Engineer: The target is a KTSC domain-containing protein from Bifidobacterium.

Target sequence: MSGRYSLPDGIGVPYHVPISDTESDLHIQVGDRFYGFVRESRLFDGRCEYTPLAPVGGYYEPVGDTQYPTLPEALAALADHLGDEDLKHRLEKES

Starting binder sequence: QKFPSPLFFYIIDGGKIRAKPIYDDEQMEEAIKYFEENEEEYKKNPYIYKIAKELIEEWRKKQ

The two are predicted to dock like this:
């Protein structure tokens, strides 16, 4: 039950969907609504990287070309992509 | 009336795993056709193969 991700109020515990030996899609909820995906990738040294995914051309695709070392950073990038400045700002303070 | 969460179908394309939102039966039928045409590629990933098979099975029960 630990605060593994250090997320601000209003963001629920992500729902994990394993998609390979090293990757999971994290389903992000804000309030009671689906907000988006973040792909969590486990690296060879045990660290994780986080890739924000947003709808592009009928699929969820990486936002930019950057992987982030924490979930709040990846979510801030997702919020920025969506034009959600309030959530972006709140997430940047948590990181 | 509550809006449902989006239904997502995973597409394996050139080794990449992409999530496709599904909004109606026609889109689901297209995703199933893709899965059937590319089943050998799906079989290489037991996680995605299981997710796709279970989703197709659940959808067919509702038809």
């Amino acid at each position: 039950m630990s605060g593994r991700y250090s997320l601000p109020d209003g963001i629920g515990v992500p729902y994990h969907v394993p998609i390979s030996d090293t990757e999971s899609d994290l389903h992000i909820q804000v309030g009671d609504r689906f907000y988006g995906f973040v792909r969590e990738s486990r690296l060879f040294d045990g660290r994780c990287e986080y890739t924000p995914l947003a709808p592009v051309g009928g699929y969820y695709e990486p936002v930019g070309d950057t992987q982030y070392p924490t979930l709040p950073e990846a979510l801030a990038a997702l919020a920025d992509h969506l034009g959600d400045e309030d959530l972006k700002h709140r997430l940047e303070k948590e990181s | 009336q509550k809006f449902p969460s989006p239904l997502f179908f995973y597409i394996i394309d050139g080794g990449k795993i992409r999530a496709k939102p599904i909004y109606d039966d026609e889109q689901m039928e297209e995703a199933i056709k893709y899965f059937e045409e590319n089943e050998e590629e799906y079989k290489k990933n037991p996680y995605i193969y299981k997710i796709a098979k279970e989703l197709i099975e659940e959808w067919r029960k509702k038809q």

Analyst: All structures and effects on binding here are a model's predictions, and none comes from an assay.

Engineer: The binder's I51, in its second helix, only grazes target V17 and P18. Does I51A hurt predicted binding?

Analyst: Yes, it hurts badly, and the model no longer places the binder with confidence. Such light contact doesn't explain the loss. Isoleucine's bulk may also support the binder's own fold.

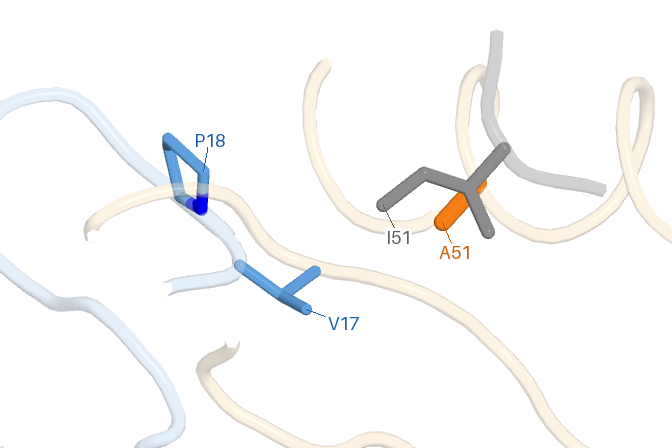
I51A laid onto the earlier design's pose beside target V17 and P18, with the old side chain gray, the new one orange and target residues blue. Throughout, dashed lines are the polar contacts of just the one model drawn; only those that persist from model to model count as bonds in the text.

Engineer: In the same helix, Y47 lies along target P18, I19, S20 and D21, and hydrogen-bonds to D21. Is the Y47N variant a poorer binder than the starting design?

Analyst: Yes, it is predicted to be poorer. Asparagine reaches only target I19 and S20, probably being too short to replace the ring and its hydroxyl. Binder P6 also leaves target F34, and binder N45 loses its hydrogen bond to the target's I19 backbone.

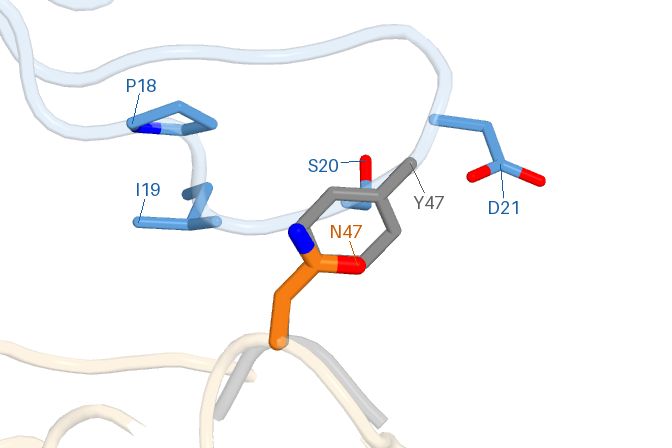
Y47N with target P18, I19, S20 and D21.

Engineer: Does Y47V, a hydrophobic replacement for that tyrosine, impair binding?

Analyst: Yes, predicted binding is severely impaired, and no reliable bound arrangement emerges. Valine cannot hydrogen-bond to target D21, and its branched shape may sit poorly in the helix.

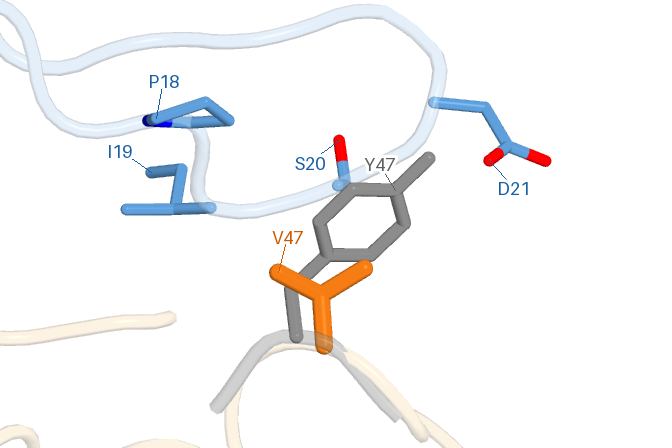
Y47V with target P18, I19, S20 and D21.

Engineer: Back at binder I51, on the edge of target V17 and P18, would I51L be a gain or a loss?

Analyst: Neither one, by prediction, so I51 stays. Leucine rests against target V17. Taken with the alanine result, this suggests that hydrophobic bulk matters here more than exact shape.

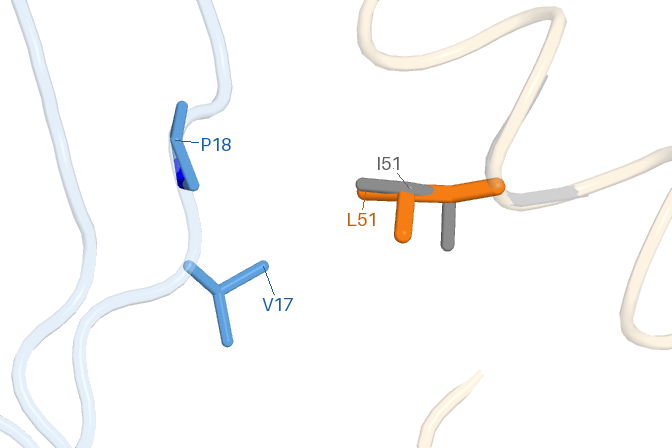
I51L with target V17 and P18.

Engineer: A19, in the binder's second strand, touches target F37 and forms a backbone hydrogen bond with target Y60. Imagine a version differing only by A19V. How would its affinity compare?

Analyst: Its predicted affinity is higher, making it the best design so far, and V19 carries forward. Both interactions remain, although binder P6 leaves target F34. Valine favors strands and probably fills the space beside F37 more snugly.

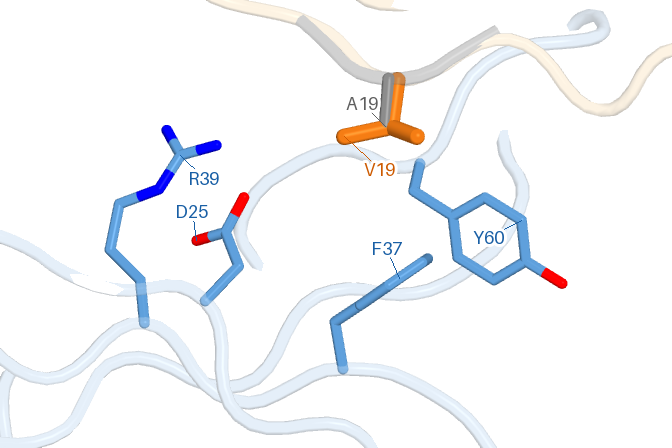
A19V with target D25, F37, R39 and Y60.

Engineer: Binder I48, in the second helix, leans on target I19. Does the I48L variant show enhanced affinity over the best design so far?

Analyst: Yes, predicted affinity is enhanced, and L48 is kept. Leucine still meets target I19, and binder F8 gains contact with target H27. A subtly better fit is plausible, though the contacts don't settle the cause.

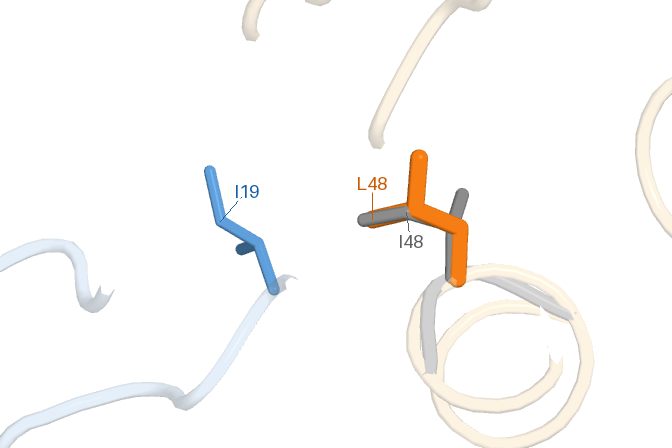
I48L with target I19.

Engineer: With L48 now against target I19, does L48F hurt binding?

Analyst: Yes, the predicted loss is large. Phenylalanine still touches target I19, but binder I17 loses both its contact with that residue and its backbone hydrogen bond to target R39. Binder N45's bond to the target's I19 backbone goes too. The ring seems to crowd its neighbors out of position.

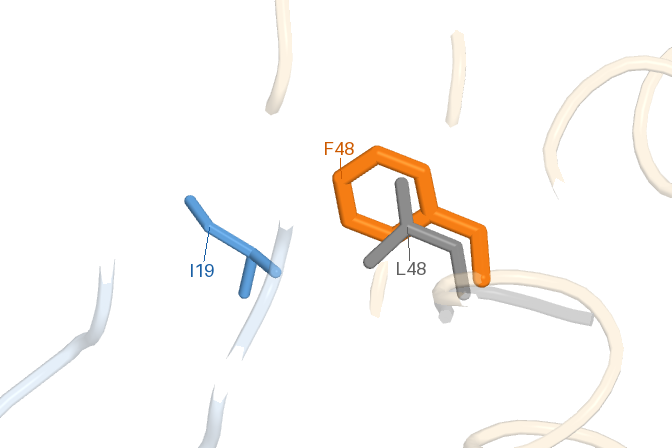
L48F with target I19.

Engineer: P21, in the binder's second strand, sits against target Y60. Is the P21A variant a poorer binder than the best design so far?

Analyst: No, it is predicted to be better, and A21 joins V19 and L48. Alanine has the backbone NH that proline lacks, and it forms a backbone hydrogen bond with target G58. That likely extends the strand pairing enough to outweigh the lost packing at target Y60, between binder Y10 and target V17, and between binder R18 and target E61.

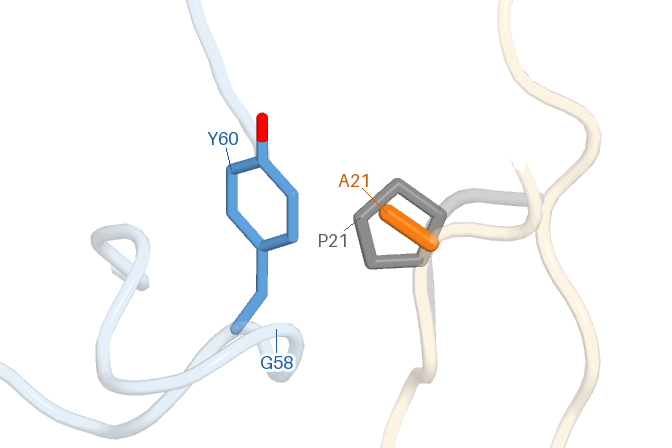
P21A with target G58 and Y60.

Engineer: Y10, in the binder's first strand, contacts target I19 and D25 and hydrogen-bonds to D25. Does Y10K impair binding?

Analyst: Yes, predicted binding is heavily impaired, and the binder's placement becomes uncertain. Lysine could in principle pair with aspartate, but a flexible, charged chain is probably a poor substitute for a ring that covers target I19 while holding a hydroxyl toward D25.

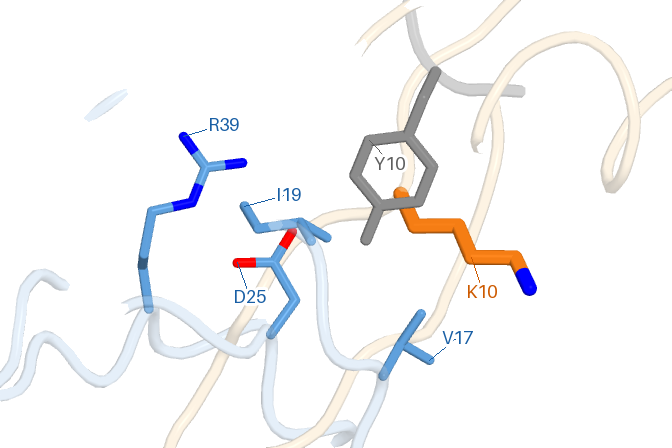
Y10K laid onto the earlier design's pose, with target V17, I19, D25 and R39.

Engineer: Binder Y47 still spans target P18 through D21 and hydrogen-bonds to that aspartate. Would Y47K be a gain or a loss?

Analyst: A predicted loss. Lysine runs along target P18, I19 and S20 but misses D21 despite their opposite charges. Binder Y10 regains target V17, which apparently cannot make up for the missing ring and hydrogen bond.

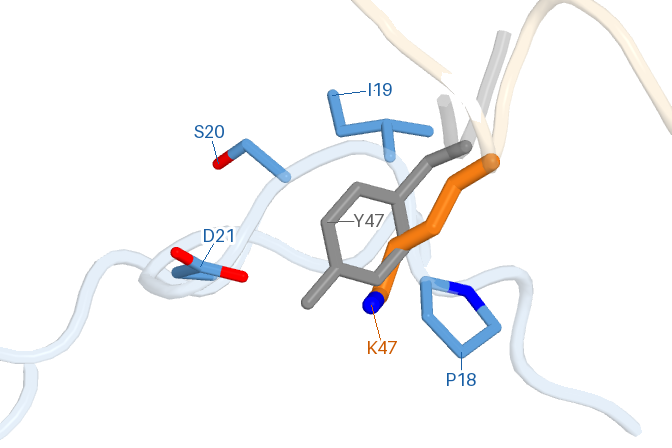
Y47K with target P18, I19, S20 and D21.

Engineer: R18, in the binder's second strand, lies against target Y59 and forms a salt bridge with target E61. How would affinity compare with R18S?

Analyst: Predicted affinity is much lower. Serine only brushes target Y59, Y60 and E61, although binder I17 gains packing against target R39. Arginine probably contributes both length to cover Y59 and charge to pair with E61, and serine removes them together.

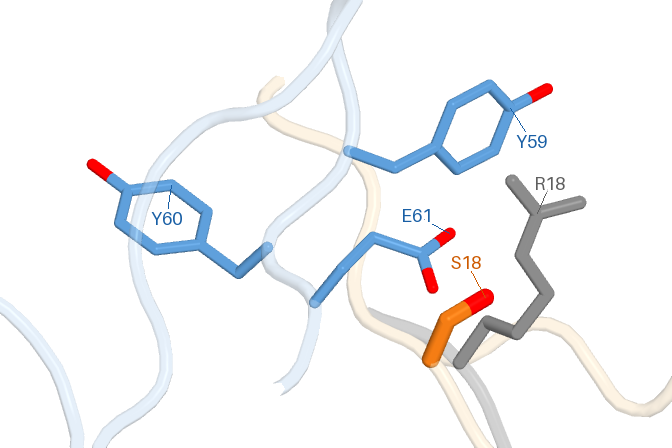
R18S with target Y59, Y60 and E61.

Engineer: Y47A trims away the binder's ring along target P18 through D21. Does it show enhanced affinity?

Analyst: No, predicted affinity is diminished. Alanine touches only target I19, while binder Y10 picks up target V17. Lost coverage and the missing D21 bond are the likely costs.

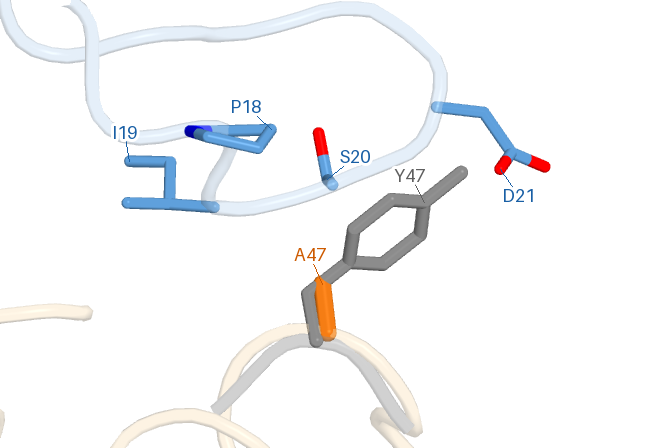
Y47A with target P18, I19, S20 and D21.

Engineer: Y47W puts a larger aromatic group on that same stretch. Does it hurt binding?

Analyst: Yes, it hurts predicted binding greatly. Tryptophan covers target P18 through D21, but without the hydrogen bond. Binder F8 loses target F34 and Y60, and binder I17 loses its backbone bond to target R39. Binder Y10 gains target V17, and binder V19 and A21 gain target Y60, so the larger ring may shift the whole binder into a poorer fit.

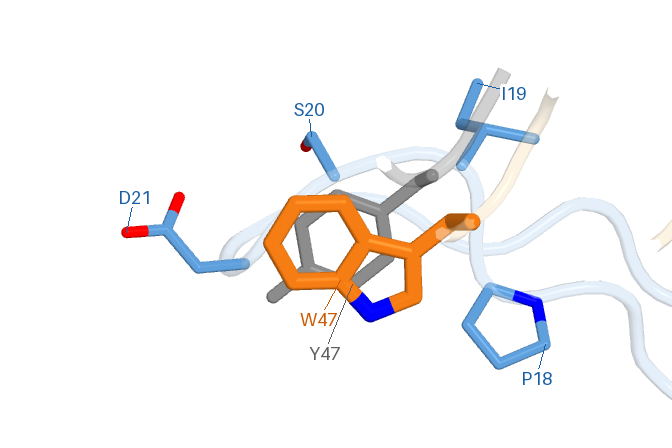
Y47W with target P18, I19, S20 and D21.

Engineer: Returning to binder L48 and its contact with target I19, is the L48P variant a poorer binder than the best design so far?

Analyst: No, it is predicted to be about equivalent, and L48 stays. Proline only skims target I19, binder N45 loses its hydrogen bond to that residue's backbone, and binder Y10 gains target V17. Proline may be tolerated because this is near the start of the helix. The site seems to accept less bulk more readily than more.

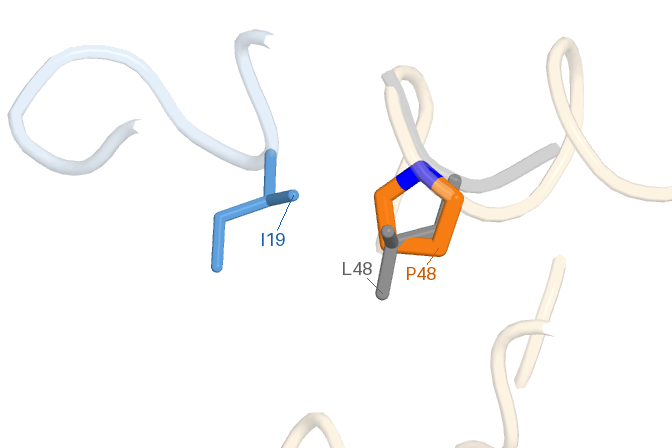
L48P with target I19.

Engineer: Binder V19 touches target F37 and pairs with the backbone of target Y60. Does V19F impair binding?

Analyst: Yes, predicted binding is strongly impaired. Phenylalanine contacts target F37, L53 and Y60 and keeps its own backbone bond, but binder A21 loses its bond to target G58. The ring probably overfills a space that suits valine, prying the neighboring backbones apart.

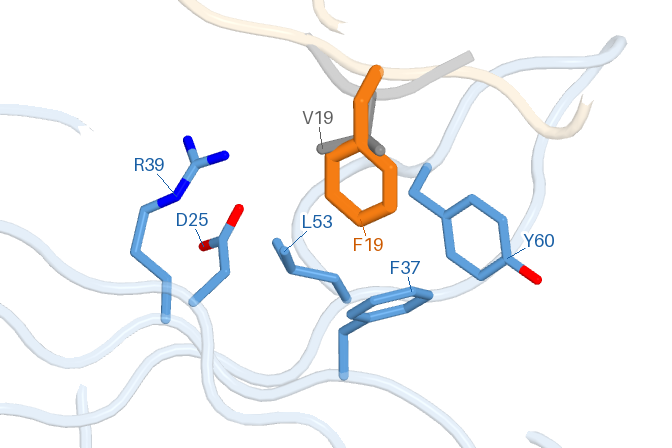
V19F with target D25, F37, R39, L53 and Y60.

Engineer: Binder I17, in the second strand, rests on target I19, and its backbone hydrogen-bonds to target R39. Would I17P be a gain or a loss?

Analyst: The prediction is a loss. The R39 bond survives, but the contact with target I19 disappears, and binder I11 leaves target Y59. Binder K16 gains a salt bridge with target E23, and binder V19 meets target Y60. These apparently cannot offset the lost hydrophobic packing, and proline may also distort the strand.

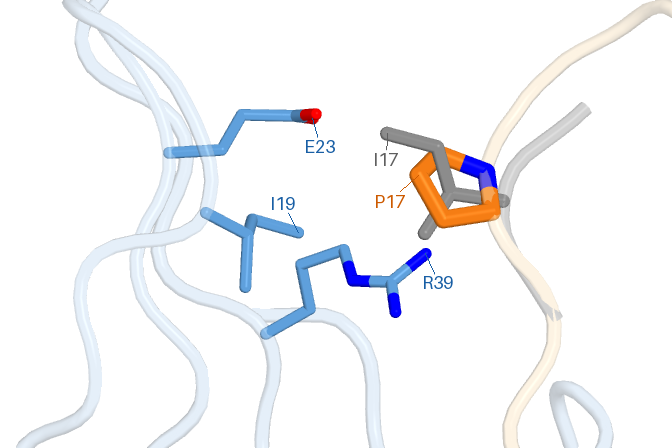
I17P with target I19, E23 and R39.

Engineer: Imagine I17Y instead, at that same site by target I19 and R39. How would affinity compare?

Analyst: Predicted affinity is lower than for the best design so far. Tyrosine makes only glancing contact with target R39, losing the backbone bond and the contact with target I19. Both replacements give up I19, suggesting that isoleucine's shape matters.

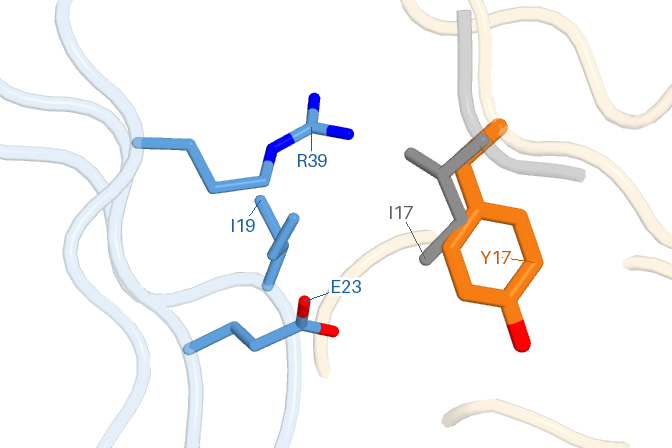
I17Y with target I19, E23 and R39.

Engineer: Binder A21 makes its backbone hydrogen bond with target G58. Does the A21L variant show enhanced affinity?

Analyst: No, it is predicted to be diminished. Leucine keeps the bond and contacts target P55, G58, Y59 and Y60, while binder P4 gains target Y15 and binder V19 gains target Y60. But binder F8 loses target F34 and Y60, so the added bulk may displace more valuable aromatic packing.

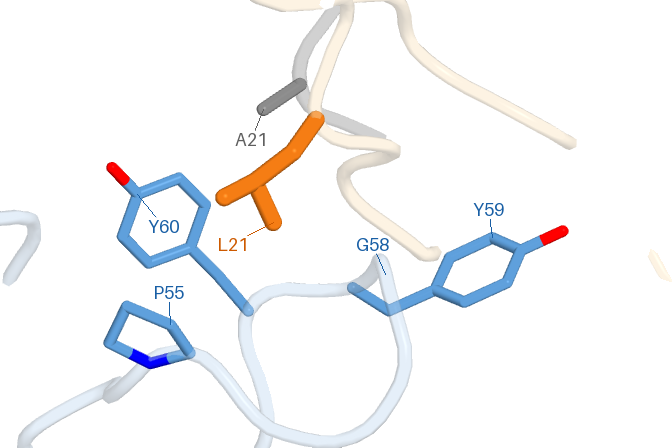
A21L with target P55, G58, Y59 and Y60.

Engineer: Which design is best overall?

Analyst: The one carrying A19V, P21A and I48L. It has a confidently modelled interface and is predicted to bind far better than the start.

Final binder sequence: QKFPSPLFFYIIDGGKIRVKAIYDDEQMEEAIKYFEENEEEYKKNPYLYKIAKELIEEWRKKQ

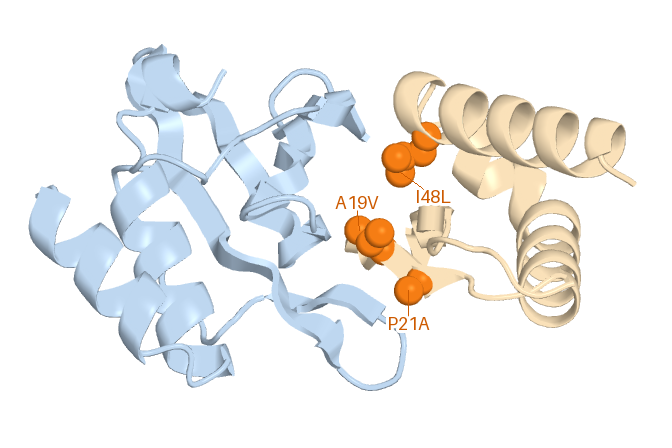
The whole final complex, with the target pale blue, the binder pale orange and the side chains that differ from the start as orange spheres.

Engineer: What does this target want from a binder?

Analyst: The predictions favor a strand whose backbone pairs with target Y60 and G58, with valine at binder position 19 and a small residue with a free backbone NH, such as alanine, at 21. Alongside, they favor arginine at binder position 18 for target Y59 and E61. Binder F8 covers target F34, F37 and Y60, and binder I11 and K20 flank target Y59, though those binder positions are not varied here.

Around target I19, they favor isoleucine at binder position 17, leucine at 48 (with proline tolerated), and a bulky aliphatic residue at 51 beside target V17. Tyrosines at binder positions 10 and 47 combine packing with hydrogen bonds to target D25 and D21, and no replacement tried matches them.

They disfavor aromatic rings at binder positions 17, 19 and 48, leucine at 21, proline at 17 or 21, and shrinking 18 or 51. Extra contacts tend not to help when they cost a backbone hydrogen bond or established packing nearby.